# Side-chain swaps in a minibinder against PilT

The target was the twitching motility protein PilT from Bacteroidota.

Target sequence: MKRVFVDTNIIVDLIADRQPFSKFAIEIFEKAERNEVQLFTSSHSIATTHYLLKKYLEEKKLRDVIYNVLEYVQIIAIDEDIIKKGLKSKHKDFEDALQMLCAYNIEKLDYIVTRNIKDFKNSEIPALPPDELLTKM

Starting binder: MTPEERFQRRLRELRQAARLAEDAEGVRSLIRFQLRKSRRYAETVEHPGAEAFRRILAEAEERFRRN

Predicted complex (target, then binder):
Amino acid sequence: MKRVFVDTNIIVDLIADRQPFSKFAIEIFEKAERNEVQLFTSSHSIATTHYLLKKYLEEKKLRDVIYNVLEYVQIIAIDEDIIKKGLKSKHKDFEDALQMLCAYNIEKLDYIVTRNIKDFKNSEIPALPPDELLTKM
Amino acid sequence: MTPEERFQRRLRELRQAARLAEDAEGVRSLIRFQLRKSRRYAETVEHPGAEAFRRILAEAEERFRRN
Repeated sequence: MKRVFVDTNIIVDLIADRQPFSKFAIEIFEKAERNEVQLFTSSHSIATTHYLLKKYLEEKKLRDVIYNVLEYVQIIAIDEDIIKKGLKSKHKDFEDALQMLCAYNIEKLDYIVTRNIKDFKNSEIPALPPDELLTKM
Repeated sequence: MTPEERFQRRLRELRQAARLAEDAEGVRSLIRFQLRKSRRYAETVEHPGAEAFRRILAEAEERFRRN
């Protein structure tokens, strides 16, 4: 069973129906629901999802839908060690550095799935767009 | 988890999806995901409440299709 870190944009695609990408997010999470893939994300991804969607969705509705998503994805905490490593990182984008460093703490992680491939090109773990990930599962 | 606990959890999840389907704007892909999950469960579930579950599901699917 593949072990995959999902970046924030994949979670937003699932919730907010961002076409044409939402169909791929649905397929990925359907595989997770059927125990065909194990999904991980960072605590930062969840907070950012809320921040990005709060201007479009009523607060109670937004919290309910995010809580629902947590049944299919395991949260990995971003702790002081990850923050310190991110601050010293040479990656151009601090958030992406934190995502990659969080992913490195996950045992036997196979892939990172994200639409933001350019910012993950230096990752130690292969980063794939969602349509490409689906061909490898 | 017992079959009764699983049924109650799945029913709760279906009811949440049904509520979202009444006002699906902004969350259609999540609702689609949840309804497909509920449909797969409904196909094989054996429980005294399964018929009611299937009725709730059918109504939510119809509402989602219209919105």

All structures and binding changes here were computed by a model, not measured.

## The binder's loop and helix 2

In the first round, D23E, introduced into the starting design, produced no net change in predicted binding. The swap lengthened an acidic side chain in the binder's loop while keeping its charge. Neither version could be placed reliably on the target, so there were no contacts to compare. The starting design remained the template, meaning the best design so far and the basis for the next swap.

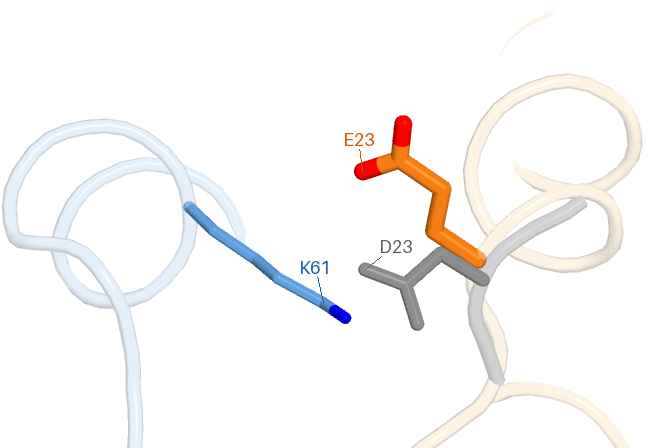
D23E beside target K61, with the old side chain in gray, the new one in orange and the target in blue. Here and below, any dashes link polar atoms that lie close in one sampled model; the text follows the consensus of the predictions, so the two can differ.

F33M rendered the binder less sticky toward the target in the model. This traded an aromatic ring on helix 2 for a flexible chain that was still hydrophobic. With the binding mode uncertain both before and after, no particular contact could be blamed, and F33 stayed.

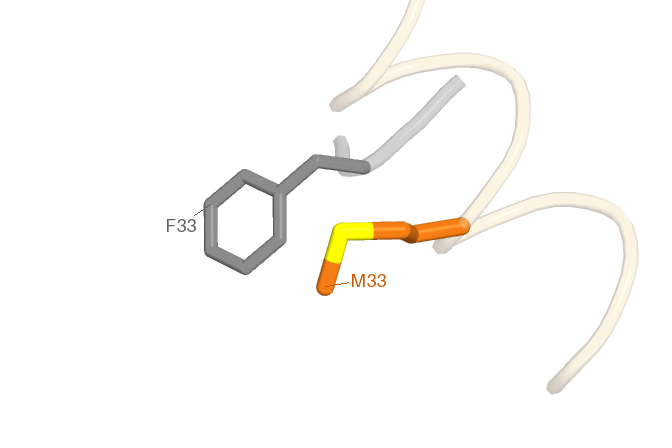
F33M, with the old binder laid onto the new pose and no target residue near enough to draw.

S29K appeared to impair predicted binding. It put a long, positively charged side chain in place of a small polar one on helix 2. Again, neither complex was modelled well enough to say whether size or charge was responsible, and the swap was dropped.

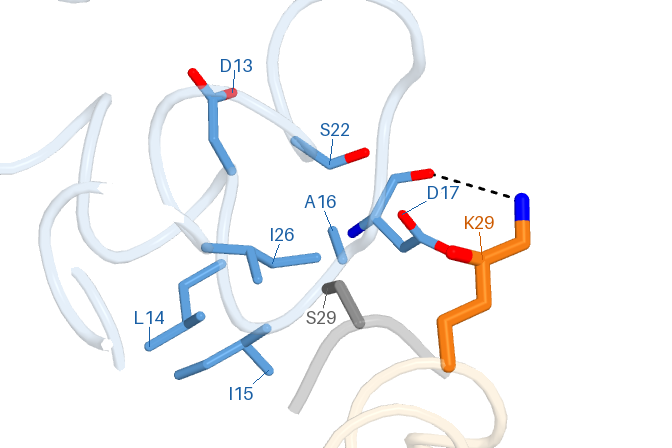
S29K among target D13, L14, I15, A16, D17, S22 and I26.

For S29G, predicted binding was far higher. The binder now took up a well-defined position, with the backbone of G29 hydrogen bonded to the backbone of target I15. A plausible reading was that the two main chains needed to approach closely here, which glycine allowed and both serine and lysine hindered. The S29G variant became the template.

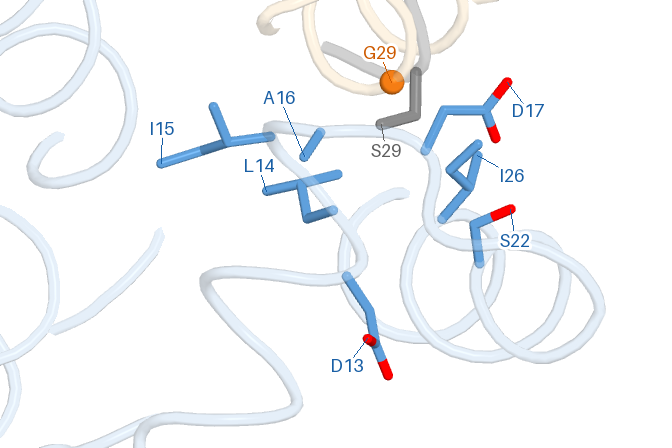
S29G among target D13, L14, I15, A16, D17, S22 and I26.

Next came F33A, and relative to the template, computed binding deteriorated sharply. The binder's F33 ring had nestled against target L14, F29, E30, E33 and Y72, a patch with aliphatic and aromatic surface well suited to a large hydrophobic group. With only a methyl left, the model could no longer settle on a binding mode. That suggested the ring was an anchor, and it was kept.

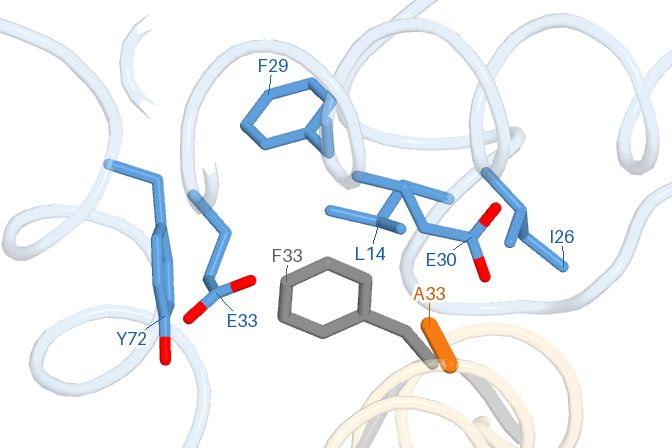
F33A laid onto the earlier design's pose, with target L14, I26, F29, E30, E33 and Y72.

## Around target V65, N68 and E71

Introduced into the template, E13D produced a gain in predicted binding. On binder helix 1, E13 had sat close to the like charge of target E71, and the shorter aspartate still did. The visible difference lay nearby, where the salt bridge to target E71 passed from binder R9 to binder R12. Shortening the acid may have allowed a better arrangement of these charges, although it did not remove the repulsion. E13D was carried forward.

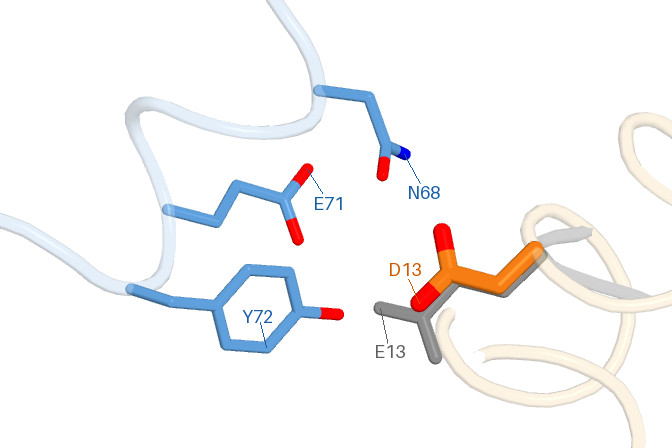
E13D with target N68, E71 and Y72.

In the following round, L30S left the modelled binder less sticky. On helix 2, L30 had made backbone hydrogen bonds to target L14 and I15 while its side chain rested against target V65 and N68. Serine kept the backbone bonds and the V65 contact but no longer reached N68.

Elsewhere, binder R12 lost its salt bridge to target E71, binder L20 left target V65, and binder Q34 lost its hydrogen bond to target N68, although binder V27 picked up a contact with V65. Leucine's bulk probably helped seat both helices, and the template kept it.

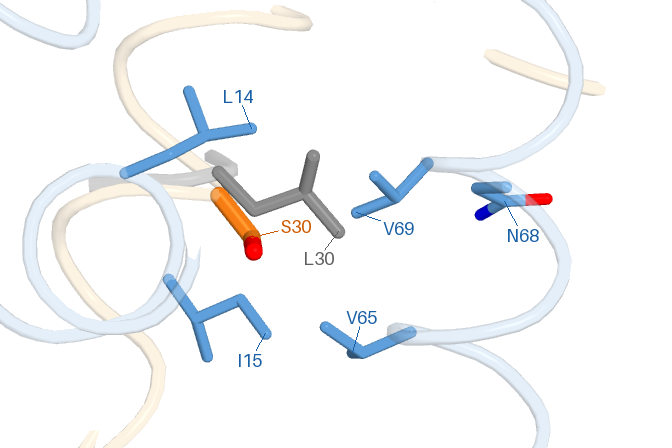
L30S with target L14, I15, V65, N68 and V69.

## Helix 2 against target I26 and E30

R36F appeared to impair binding severely in the prediction. Binder R36 had formed a salt bridge with target E30, whereas phenylalanine could only lean against that residue. New contacts from binder R9 to target E71 and from binder R40 to target R34 did not compensate. The likely cost was replacing a carboxylate's charged partner with a nonpolar ring, and the swap was discarded.

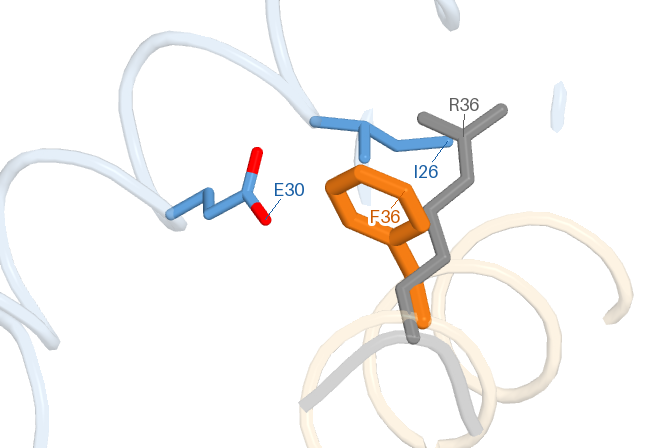
R36F with target I26 and E30.

With F33V, predicted binding fell far below that of the template. Valine still touched target I26, E30 and Y72, but lost the ring's contacts with target L14, F29 and E33. A few contacts formed elsewhere, yet the salt bridges from binder R10 to target E33 and binder R12 to target E71 disappeared, as did the backbone bond from binder L30 to target I15.

Taken with the methionine and alanine results, this implied that hydrophobicity alone was not enough, and that the patch called for the reach and flat shape of a ring. The template retained F33.

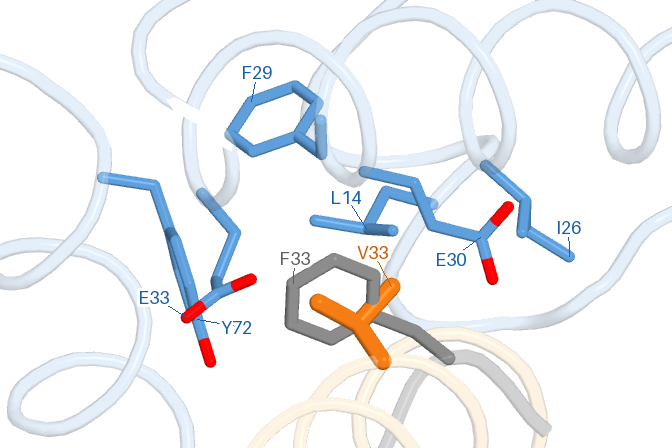
F33V with target L14, I26, F29, E30, E33 and Y72.

## Helix 1 against target D64, V65 and N68

The next swap was Q16F, and relative to the template, predicted binding improved. Binder Q16 had offered a hydrogen bond to target N68. Phenylalanine gave that up and lay across target D64, V65 and N68, while binder L30 gained a contact with target V69. Covering the valine and the carbon portions of its polar neighbours was presumably worth more than a hydrogen bond that water could also supply. Q16F joined the template.

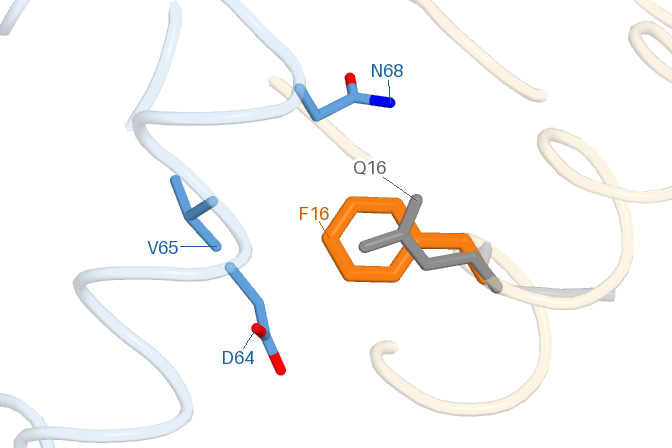
Q16F with target D64, V65 and N68.

## The charged and polar surroundings of the hydrophobic patch

Placed in that template, K37V produced a gain in computed binding. On helix 2, K37 had lain against target E33 and hydrogen bonded to target Y72. Valine kept only the E33 contact, and binder R10 traded its salt bridge with target E33 for a hydrogen bond to Y72.

Packing shifted too: binder V27 met target V65 and binder R40 met target R34, while binder L30 lost target V69 and binder F33 lost target E33. These mixed changes did not single out a cause, though removing the long lysine may have let its neighbours settle more favorably. K37V was carried forward.

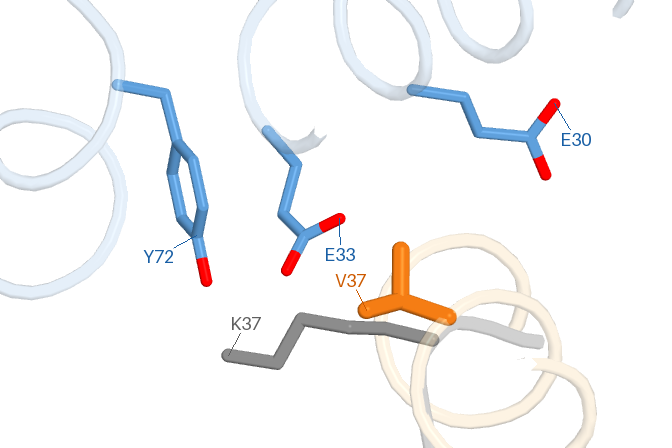
K37V with target E30, E33 and Y72.

R32K rendered the binder neither more nor less sticky in the model. At this helix 2 position, lysine reproduced both arginine's salt bridge to D17 in a target loop and its contact with target I26. Binder F33 slipped away from I26 at no evident cost. Either long, positive side chain seemed adequate, and with nothing gained the template kept R32.

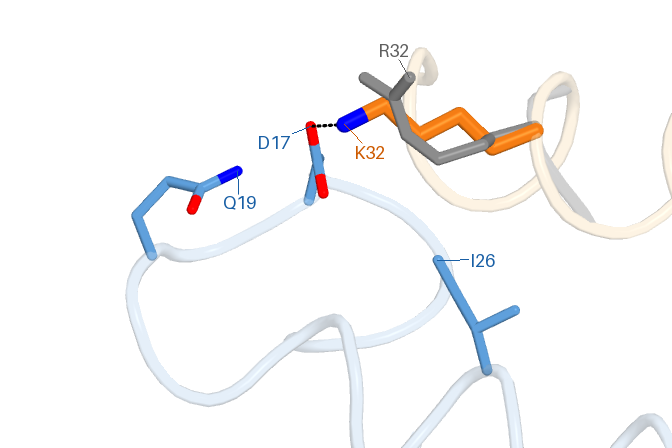
R32K with target D17, Q19 and I26.

V37S appeared to have essentially no effect on predicted binding. Serine touched target E33 as valine had. Binder R10 and F33 regained their contacts with target E33, binder R36 added packing against target E30, and binder F33 lost target I26. Since a small polar residue did about as well as a small hydrophobic one, the earlier gain here probably owed more to removing lysine than to valine's greasiness. V37 stayed.

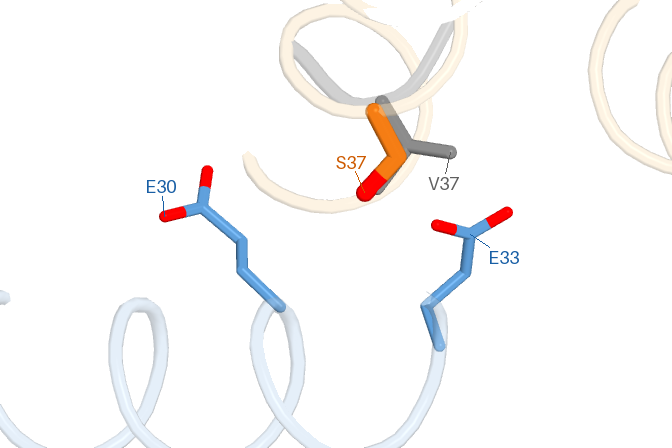
V37S with target E30 and E33.

For D13N, computed binding held steady. In this template, binder D13 hydrogen bonded to target N68 and Y72 while still sitting near the negative charge of target E71. Asparagine removed that repulsion and bonded to N68 and E71, but let go of Y72. The changes may have cancelled out. With aspartate ahead of glutamate and level with asparagine, length looked more important than charge, and D13 remained.

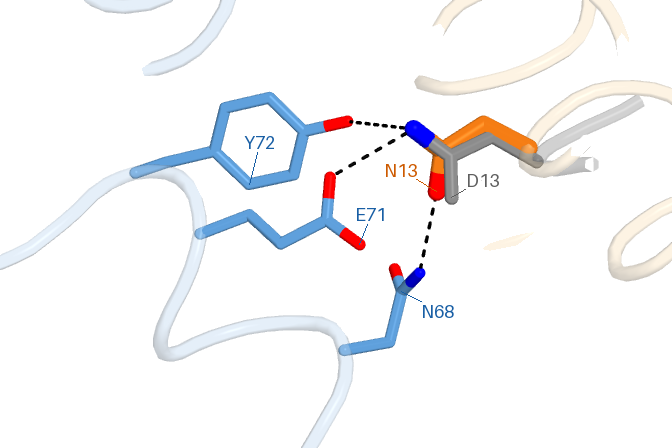
D13N with target N68, E71 and Y72.

Then came R36L, for which predicted binding deteriorated relative to the template. The binder's salt bridge to target E30 was gone, and leucine only grazed target I26 and E30. Both an aromatic and an aliphatic replacement had now fallen short, which pointed to charge pairing as the main contribution of R36. The arginine was retained.

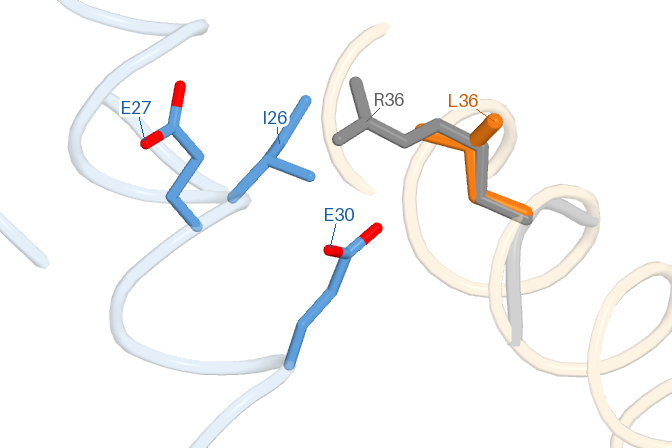
R36L with target I26, E27 and E30.

Introduced into the template, R40V produced a loss in predicted binding. Further along helix 2, binder R40 had rested against target R34 despite their shared positive charge, while the shorter valine made no lasting contact with the target. Arginines can stack their flat guanidinium groups and touch along their carbon chains, so the packing may have outweighed the repulsion. The swap was not kept.

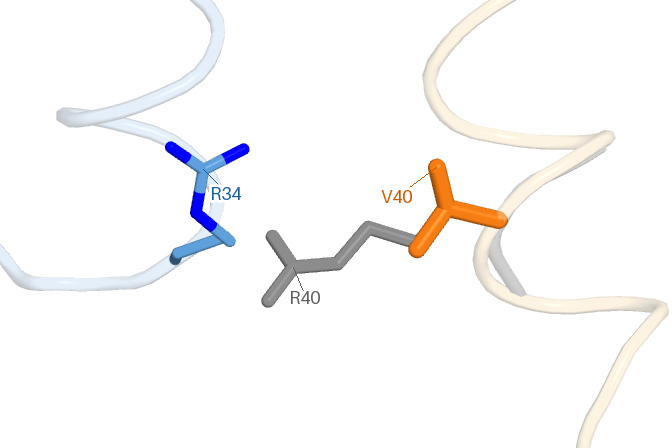
R40V with target R34.

## The interface as a whole

The best-ranked design carried E13D, Q16F, S29G and K37V. Its predicted binding was far better than that of the start, and its interface was modelled with confidence.

Final binder: MTPEERFQRRLRDLRFAARLAEDAEGVRGLIRFQLRVSRRYAETVEHPGAEAFRRILAEAEERFRRN

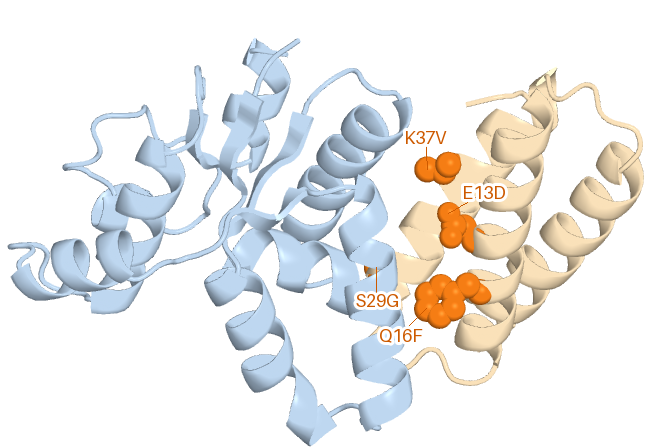
The whole final complex, with the target in pale blue, the binder in pale orange and the side chains that differ from the start as orange spheres.

Above all, the predictions favored a close backbone approach beside an aromatic anchor. Binder residues 28 to 30 hydrogen bonded to the target's main chain around L14 and I15, with glycine preferred at 29. Binder F33 covered target L14, I26, F29, E30 and Y72. Large hydrophobic residues were also favored at binder positions 16 and 30, which joined L20 and V27 around target V65.

Around that core, the model favored arginine at binder position 36 for target E30, either arginine or lysine at 32 for target D17, and arginine's reach at 40 for target R34. It preferred shorter side chains at binder positions 13 (aspartate or asparagine) and 37 (valine or serine).

The changes to avoid, by these predictions, were adding a side chain at binder position 29, giving up the ring at 33, shrinking L30 to a small polar residue, and putting hydrophobic residues in place of R36 or R40.